The target is a bacterial antibiotic biosynthesis monooxygenase, or possibly one domain of it. The site combines a helical face, neighboring strands and a proline-rich loop near the C-terminus.

Target sequence: MSYVRLRGELLCHSEAEREIMLGHLQCHIDLTRAEPGCVSFEVLPTDDPMVWRVEETFVDVTAFEMHRTRVARSEWGRLTVGIGRRYEIEGADTQTPPPFQEGTAGVSE

Starting minibinder, 86 residues: GPSNKDKKEVFRIFKKYLSDDQLRDIYLKFYKDPKKKIKKGKKDILKLLKKSGATKEELEAVDKILDKFIDDPEEFLEFILMLIVF

Predicted structure:
Amino acid sequence: MSYVRLRGELLCHSEAEREIMLGHLQCHIDLTRAEPGCVSFEVLPTDDPMVWRVEETFVDVTAFEMHRTRVARSEWGRLTVGIGRRYEIEGADTQTPPPFQEGTAGVSE
Amino acid sequence: GPSNKDKKEVFRIFKKYLSDDQLRDIYLKFYKDPKKKIKKGKKDILKLLKKSGATKEELEAVDKILDKFIDDPEEFLEFILMLIVF
């Protein structure tokens, strides 16, 4: 089995960060679920309004790395970079660089 | 800008020596700097790598490749995001 699974948390450090995250969250979810290799993508509230649980599944490492590339070029990625992230990843070697591709067409938020 | 080979090399070095928190702080400092802070941002990155034990060869490689990013700070910001945001 070659699925990549990510589980973890987003931690907002202020109400201002939380409001920015929430204002862009649905678009980020929709775009991620539309990726060809995305099996599932969930961002769920917890009892702490500043903490959000993340669960992601991709068909393989290639799909996961394509996801990383799209997010890095997205408004979501830029606007939420300051939010804390604590992730555990199964099925991917996080020390291997992703393939970098020039001229990747039109993925934006 | 840097080539894909350049990006893979700097990616490997950054992940070897820098934590995600350090990379986020670099991004936020670079993003928040007024115009013309590019040289200072590179200097700070090299200082962190040296403190973390990067070799002379690794520091020279990063220095050279970061010069290719400095003229296009948006490309550098995207590169850093790729390391820490997903």

Nothing here is measured: all structures and binding effects are computational predictions.

At the start, the binder's helix 1 lies along the target loop from Thr96 to Phe100, and helix 2 meets target Val81. Helix 5 crosses the helical face around target Ala72, and the terminal Phe86 sits among target Leu6, Phe64, Arg68, Tyr87 and Ile89. Each trial mutates the incumbent, the best design so far.

## Trial 1: I84V and F86Y

Per the model, I84V with F86Y probably enhances recognition of the target. Binder Tyr86 keeps the phenylalanine's contacts and also reaches target Thr94. In helix 5, the shorter Val84 only grazes target Val81 and Arg85, while binder Arg12 gains target Pro97. The tyrosine's extra reach may be what helps, but the mutations are not separated here. Both carry forward.

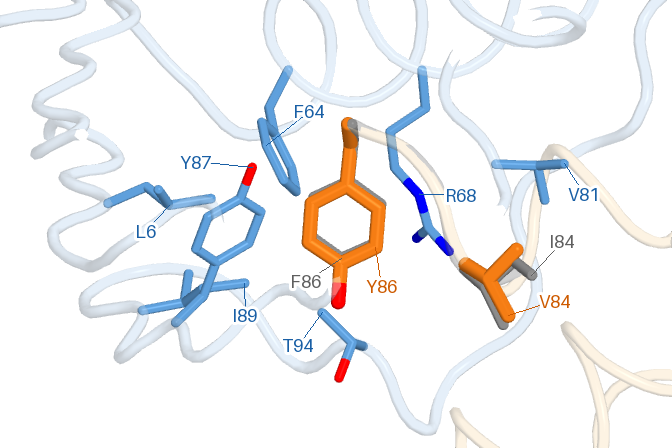
F86Y and I84V, with old side chains gray, new ones orange, and target residues including Phe64, Val81, Tyr87 and Thr94 blue. Here and below, any dashes link polar atoms that lie close in one sampled model; the text goes by what most predictions agree on, which may be fewer bonds.

## Trial 2: E78I and Y86S

Modeling suggests that E78I with Y86S loosens binding relative to the incumbent. The mutant cannot be placed reliably, so its contacts are unknown. Isoleucine cannot form binder Glu78's salt bridge to target Arg73, and serine lacks the ring with which Tyr86 fills its pocket. Either loss could matter, and neither mutation is kept.

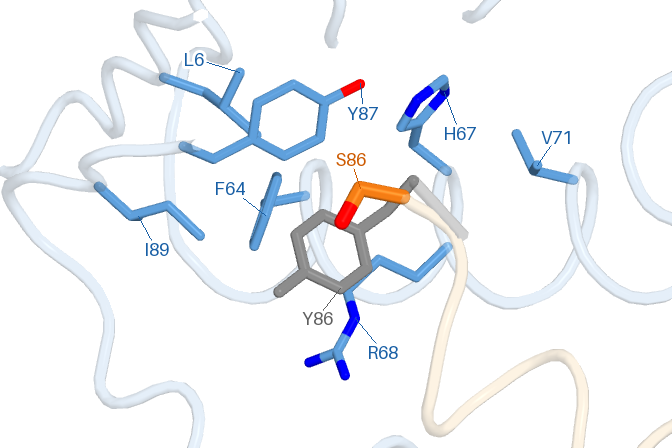
Y86S among target Leu6, Phe64, Arg68, Tyr87 and Ile89.

## Trial 3: V85L

Quick computational pass on V85L: it seems to help binding. In the binder's terminal loop, Leu85 retains target Val71, Val81 and Arg85 and takes over the contact with target Gly77 from binder Leu81. The backbone hydrogen bond of binder Tyr86 moves from target Tyr87 to His67. The longer side chain plausibly fills this largely nonpolar patch better. V85L joins the incumbent.

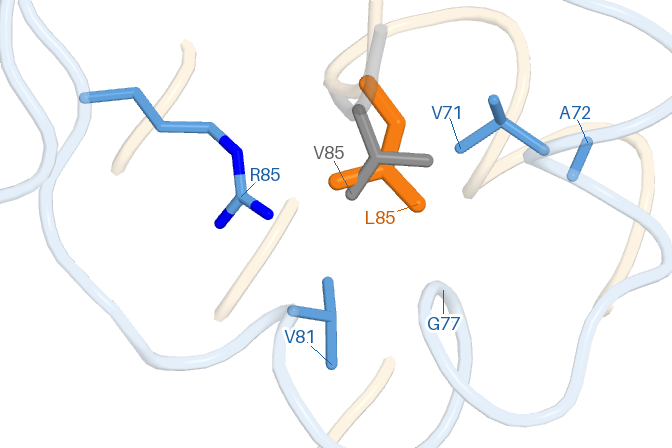
V85L beside target Val71, Gly77, Val81 and Arg85.

## Trial 4: L85V and Y86V

The L85V, Y86V mutant is expected to bind far less avidly than the incumbent, and is dropped. No dependable complex emerges. L85V undoes the previous gain, but Val85 allowed a defined interface in trial 1. That points to a further cost from Y86V, whose small side chain probably cannot span the pocket from target Leu6 to Thr94.

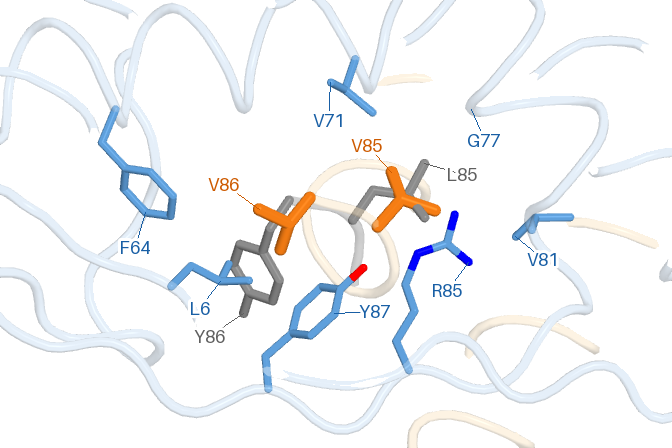
Y86V and L85V with target Leu6, Phe64, Val71, Val81 and Tyr87.

## Trial 5: K8I

Versus the incumbent, K8I is predicted to bind worse. Lys8, in binder helix 1, lies against target Pro97, Pro99 and Phe100, whereas isoleucine misses Pro99. Lysine's long, flexible carbon chain may follow this loop better than a shorter, branched one, even though isoleucine is more hydrophobic. Lys8 stays.

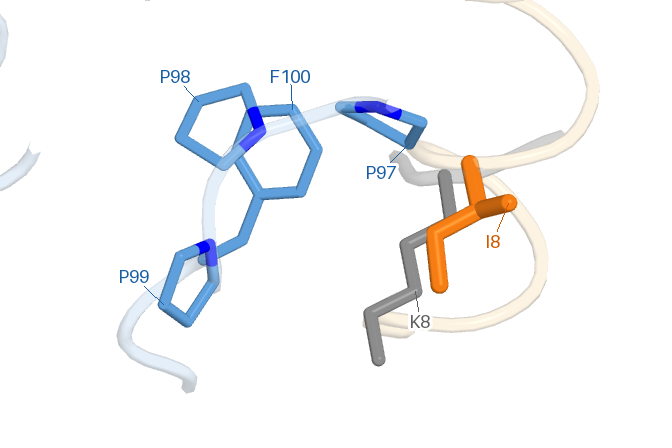
K8I along target Pro97, Pro98, Pro99 and Phe100.

## Trial 6: R24V and E78D

Predicted outcome for R24V with E78D: a large loss of affinity. The model finds no trustworthy arrangement for the mutant. In the incumbent, Arg24 of helix 2 rests on target Val81, and Glu78 of helix 5 pairs with target Arg73. Both replacements are shorter and may fail to reach, though their effects cannot be separated. The incumbent stands.

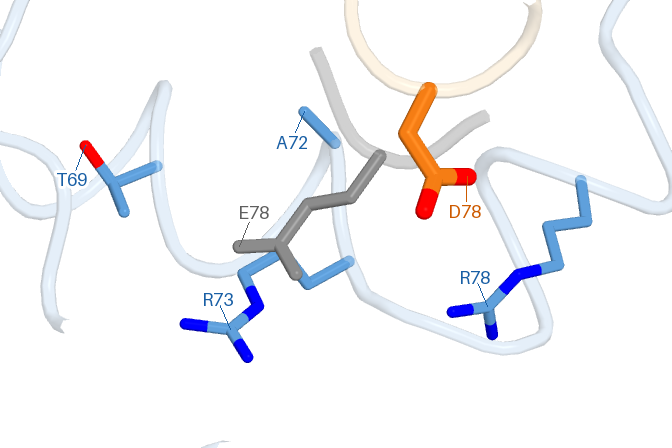
E78D near target Thr69, Ala72, Arg73 and Arg78.

## Trial 7: K15A and E78I

Per the model, K15A with E78I probably enhances recognition greatly. In helix 1, Ala15 settles against target Gln95, which the lysine only brushed, and binder Phe11 now reaches Gln95 too. Ile78 trades the salt bridge for packing against target Ala72 as well as Arg73, and binder Glu75 takes over the charge pairing with Arg73. Binder Asn4 loses its hydrogen bond to the backbone of target Phe100.

Closer packing with the salt bridge replaced could explain the gain, though neither mutation can claim it alone. The result also makes Y86S the likelier liability in trial 2. K15A and E78I carry forward.

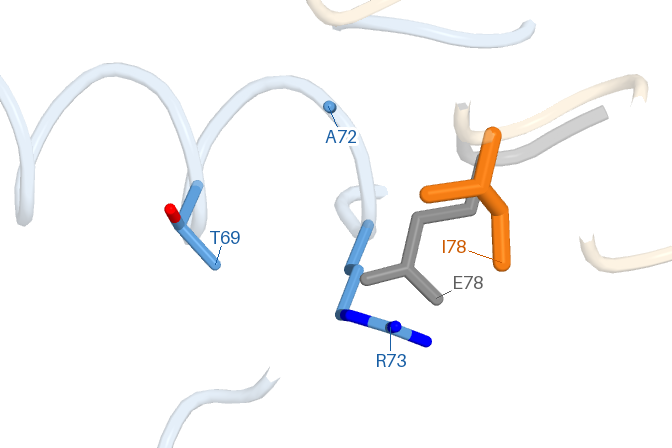
E78I beside target Thr69, Ala72 and Arg73.

## Trial 8: K7Y and Y86F

The modeled complex suggests that K7Y with Y86F loosens binding sharply versus the incumbent. In helix 1, Tyr7 touches target Phe100 as the lysine did. Binder Phe86 keeps target Leu6 and Tyr87 but leaves Phe64, Arg68, Ile89 and Thr94 for Leu10, Val54 and Arg85. Binder Lys8, Arg12 and Ile78 also lose contacts. The relocated ring is the more obvious suspect, although K7Y may contribute. Neither is kept.

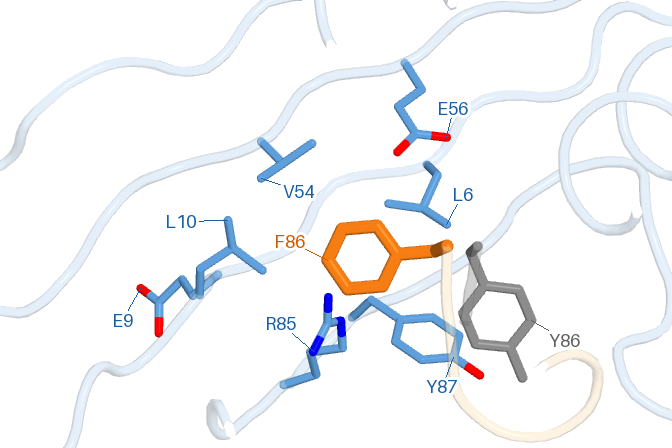
Y86F with target Leu6, Leu10, Val54, Arg85 and Tyr87.

## Trial 9: F11L

Quick computational pass on F11L: it seems to hurt binding badly. Phe11, in helix 1, covers the target loop from Gln95 to Pro98, while leucine reaches only Pro97 and Pro98. Binder Lys8, Arg12 and Tyr86 also lose contacts with this loop. Aromatic rings stack well on prolines, so Phe11 may hold the loop in place for the other residues. It is retained.

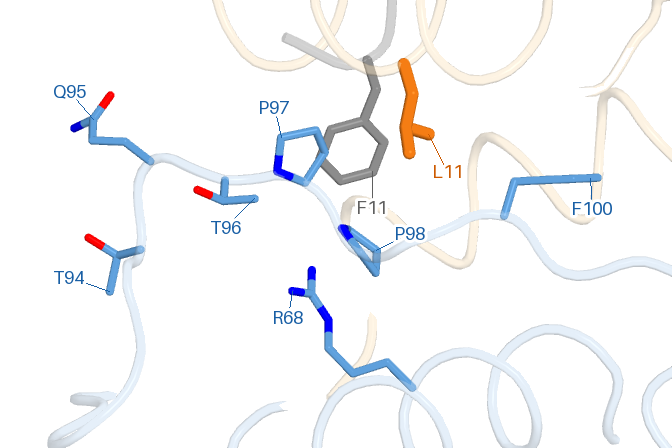
F11L against target Gln95, Thr96, Pro97 and Pro98.

## Trial 10: Y27V

By prediction, the Y27V mutant should bind much less avidly than the incumbent. Tyr27, in helix 2, leans on target Val81. The mutant's placement is too uncertain to read contacts from, but valine may be too short to cover that hydrophobic spot. Tyr27 stays.

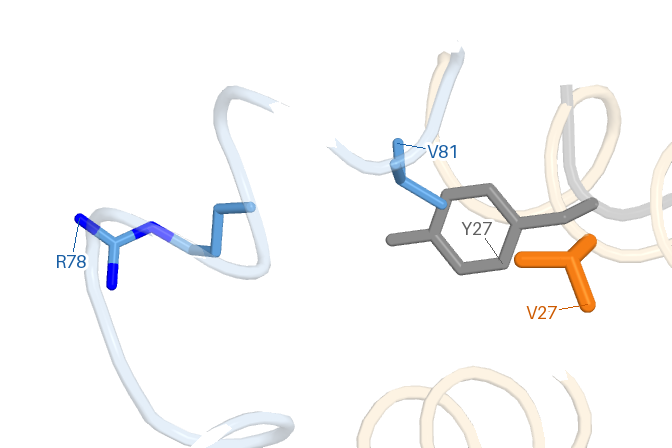
Y27V near target Arg78 and Val81.

## Trial 11: L85F

Versus the incumbent, L85F is computed to bind far worse. Binder Phe85 keeps target Val71, Gly77 and Arg85, adding Val81 and a backbone hydrogen bond to Arg68, while binder Ile78 loses target Ala72. These contacts do not explain so large a drop. The ring may be too bulky for a space that suits leucine, and it is rejected.

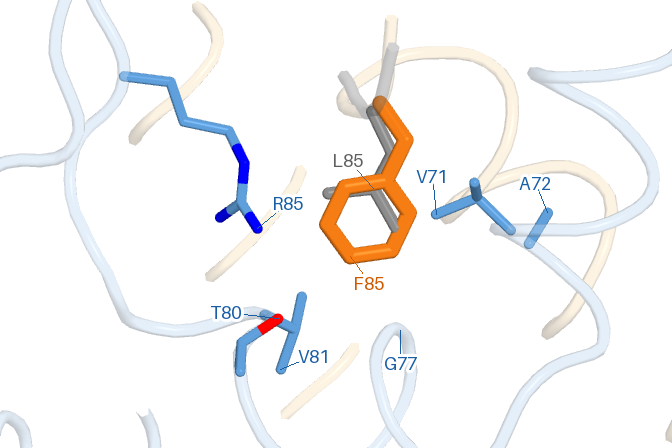
L85F among target Val71, Ala72, Gly77, Val81 and Arg85.

## Trial 12: F79I

Predicted outcome for F79I: a gain of affinity. Phe79, in helix 5, only skims target Phe100, whereas isoleucine sits against it. Binder Leu85 also regains target Val81. The more compact side chain may let the two surfaces settle together. F79I enters the incumbent.

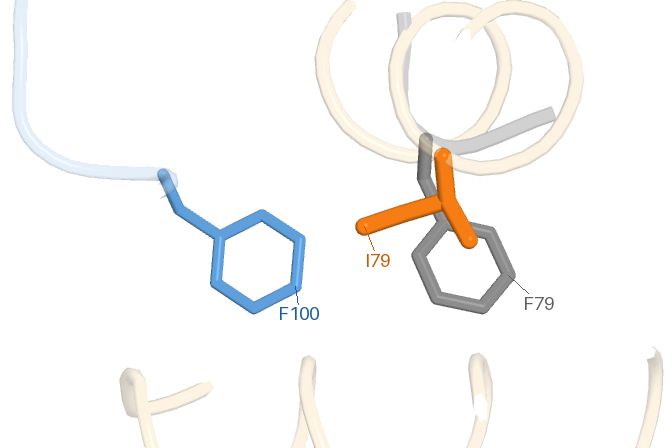
F79I beside target Phe100.

## Trial 13: Y27Q and Y86E

Per the model, Y27Q with Y86E probably impairs recognition severely. Binder Gln27 still meets target Val81, but the binder shifts and Glu86 leaves the tyrosine's pocket for target Leu10, Val54 and Trp76. It forms a hydrogen bond to target Trp76 and a salt bridge with target Arg85. These polar contacts apparently cannot repay the lost aromatic packing, though the cost cannot be divided between the mutations. Both are dropped.

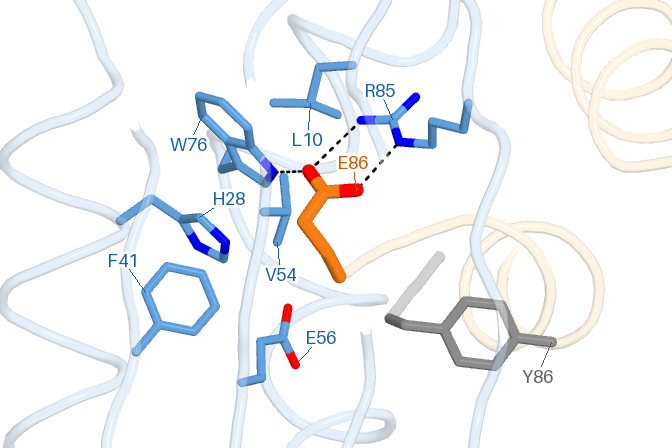
Y86E with target Leu10, His28, Val54, Trp76 and Arg85.

## Trial 14: V10L and Y86V

The modeled complex suggests that V10L with Y86V greatly loosens binding versus the incumbent. Position 10, in helix 1, has no consistent target contact before or after. Binder Val86 stays in the pocket but loses target Ile89, Thr94 and the backbone hydrogen bond to His67. An underfilled pocket would agree with trial 4, though an indirect effect of V10L remains possible. The incumbent is unchanged.

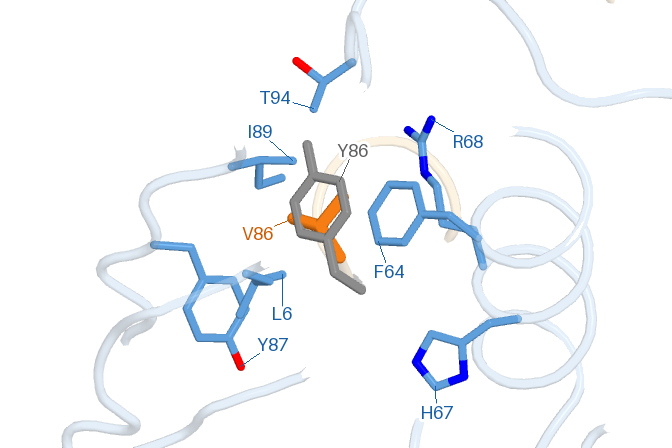
Y86V among target Leu6, Phe64, His67, Tyr87, Ile89 and Thr94.

## Trial 15: R24Q

Quick computational pass on R24Q: it seems about binding-neutral. Binder Arg24 lies across target Val81 and Gly82, while glutamine instead hydrogen-bonds to the backbone of target Val81 and Ile83. Binder Leu85 loses target Val81. The gains and losses appear to cancel, suggesting that a positive charge is not essential here. The incumbent keeps Arg24.

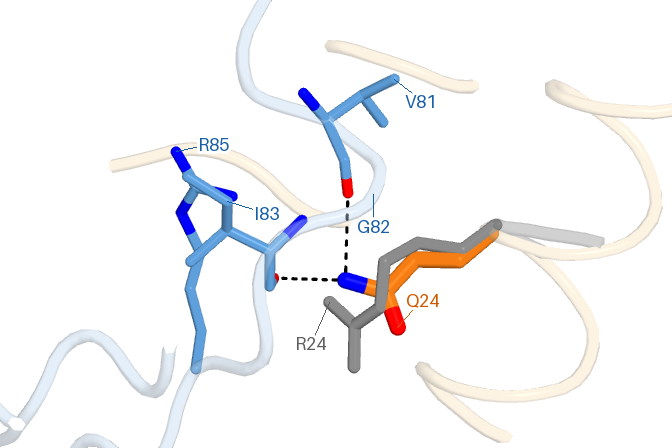
R24Q near target Val81, Gly82, Ile83 and Arg85.

## Trial 16: Y86F

The Y86F mutant is expected to bind far less avidly than the incumbent. Without its hydroxyl, the ring leaves target Phe64, Arg68, Ile89 and Thr94 for Val54 and Arg85, and the backbone hydrogen bond to target His67 disappears. This single mutation supports the readings of trials 1 and 8. Phenylalanine does occupy the pocket in the starting design, so the hydroxyl may steady a position that is otherwise less secure, although no specific hydrogen bond to it is evident. Tyr86 stays.

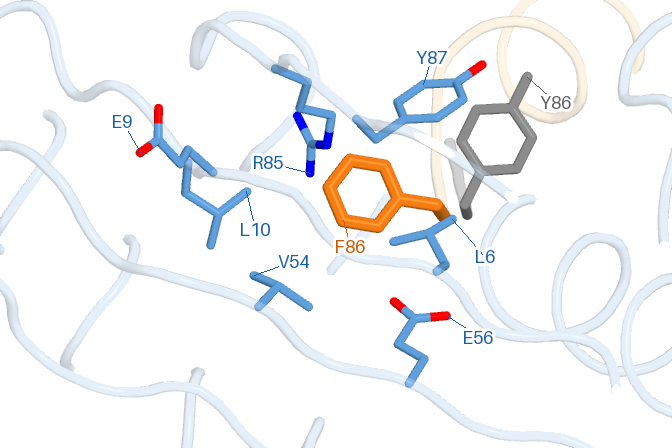
Y86F beside target Leu6, Val54, Arg85 and Tyr87.

## Trial 17: Y27E

Versus the incumbent, Y27E is predicted to bind much worse. Binder Glu27 hardly reaches target Val81, and new hydrogen bonds from binder Asn4 and Arg24 to the target backbone do not compensate. As with Y27V, the likely cost is the loss of a broad ring over a nonpolar side chain, perhaps worsened here by the charge. The mutation is not kept.

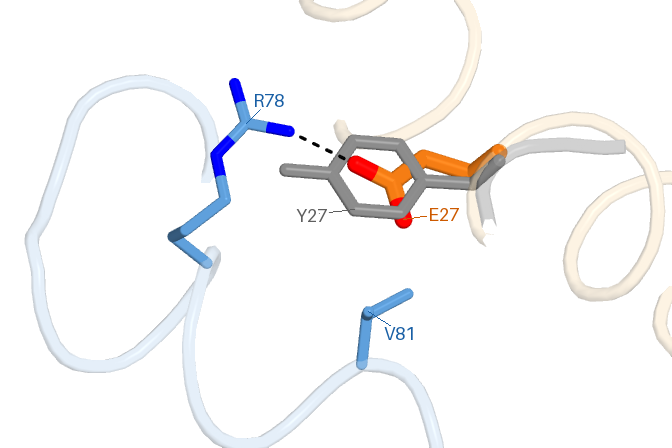
Y27E near target Arg78 and Val81.

## What the target wants

The best design overall is the incumbent from trial 12. It carries K15A, E78I, F79I, I84V, V85L and F86Y, has a confidently modeled interface, and is predicted to bind far better than the start.

Final sequence: GPSNKDKKEVFRIFAKYLSDDQLRDIYLKFYKDPKKKIKKGKKDILKLLKKSGATKEELEAVDKILDKFIDDPEEFLIIILMLVLY

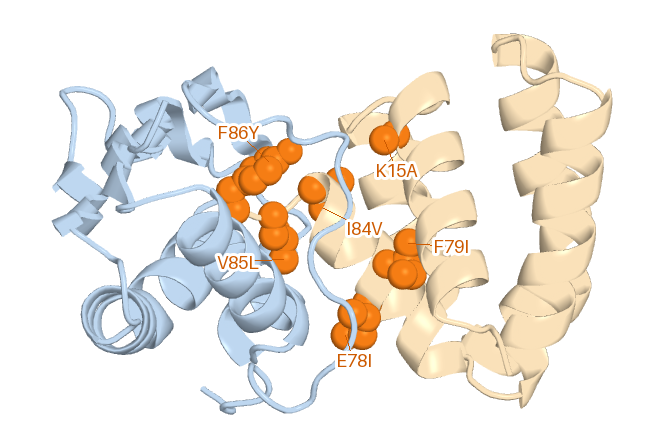
The final complex, with the target pale blue, the binder pale orange, and side chains that differ from the start as orange spheres.

The predictions favor a binder anchored by aromatic side chains: Tyr86 in the pocket around target Phe64 and Tyr87, Phe11 on the proline-rich loop, and Tyr27 over target Val81. Every variant that replaces one of these fares worse, even when only the Tyr86 hydroxyl is removed.

Around these anchors, the predictions prefer medium-sized aliphatic residues, with Leu85 against target Val71 and Gly77 and Ile79 against target Phe100. They also prefer the long Lys8 along the target loop. Ala15 and Ile78 are favored as a pair, with binder Glu75 supplying the salt bridge to target Arg73. Binder position 24 accepts arginine or glutamine, and Val84 is never tested alone.

The predictions argue against small or acidic replacements for the tyrosines, leucine at binder position 11, isoleucine at 8 and phenylalanine at 85. On this surface, added hydrophobicity or polar bonding appears to help only when the side chain's shape also fits.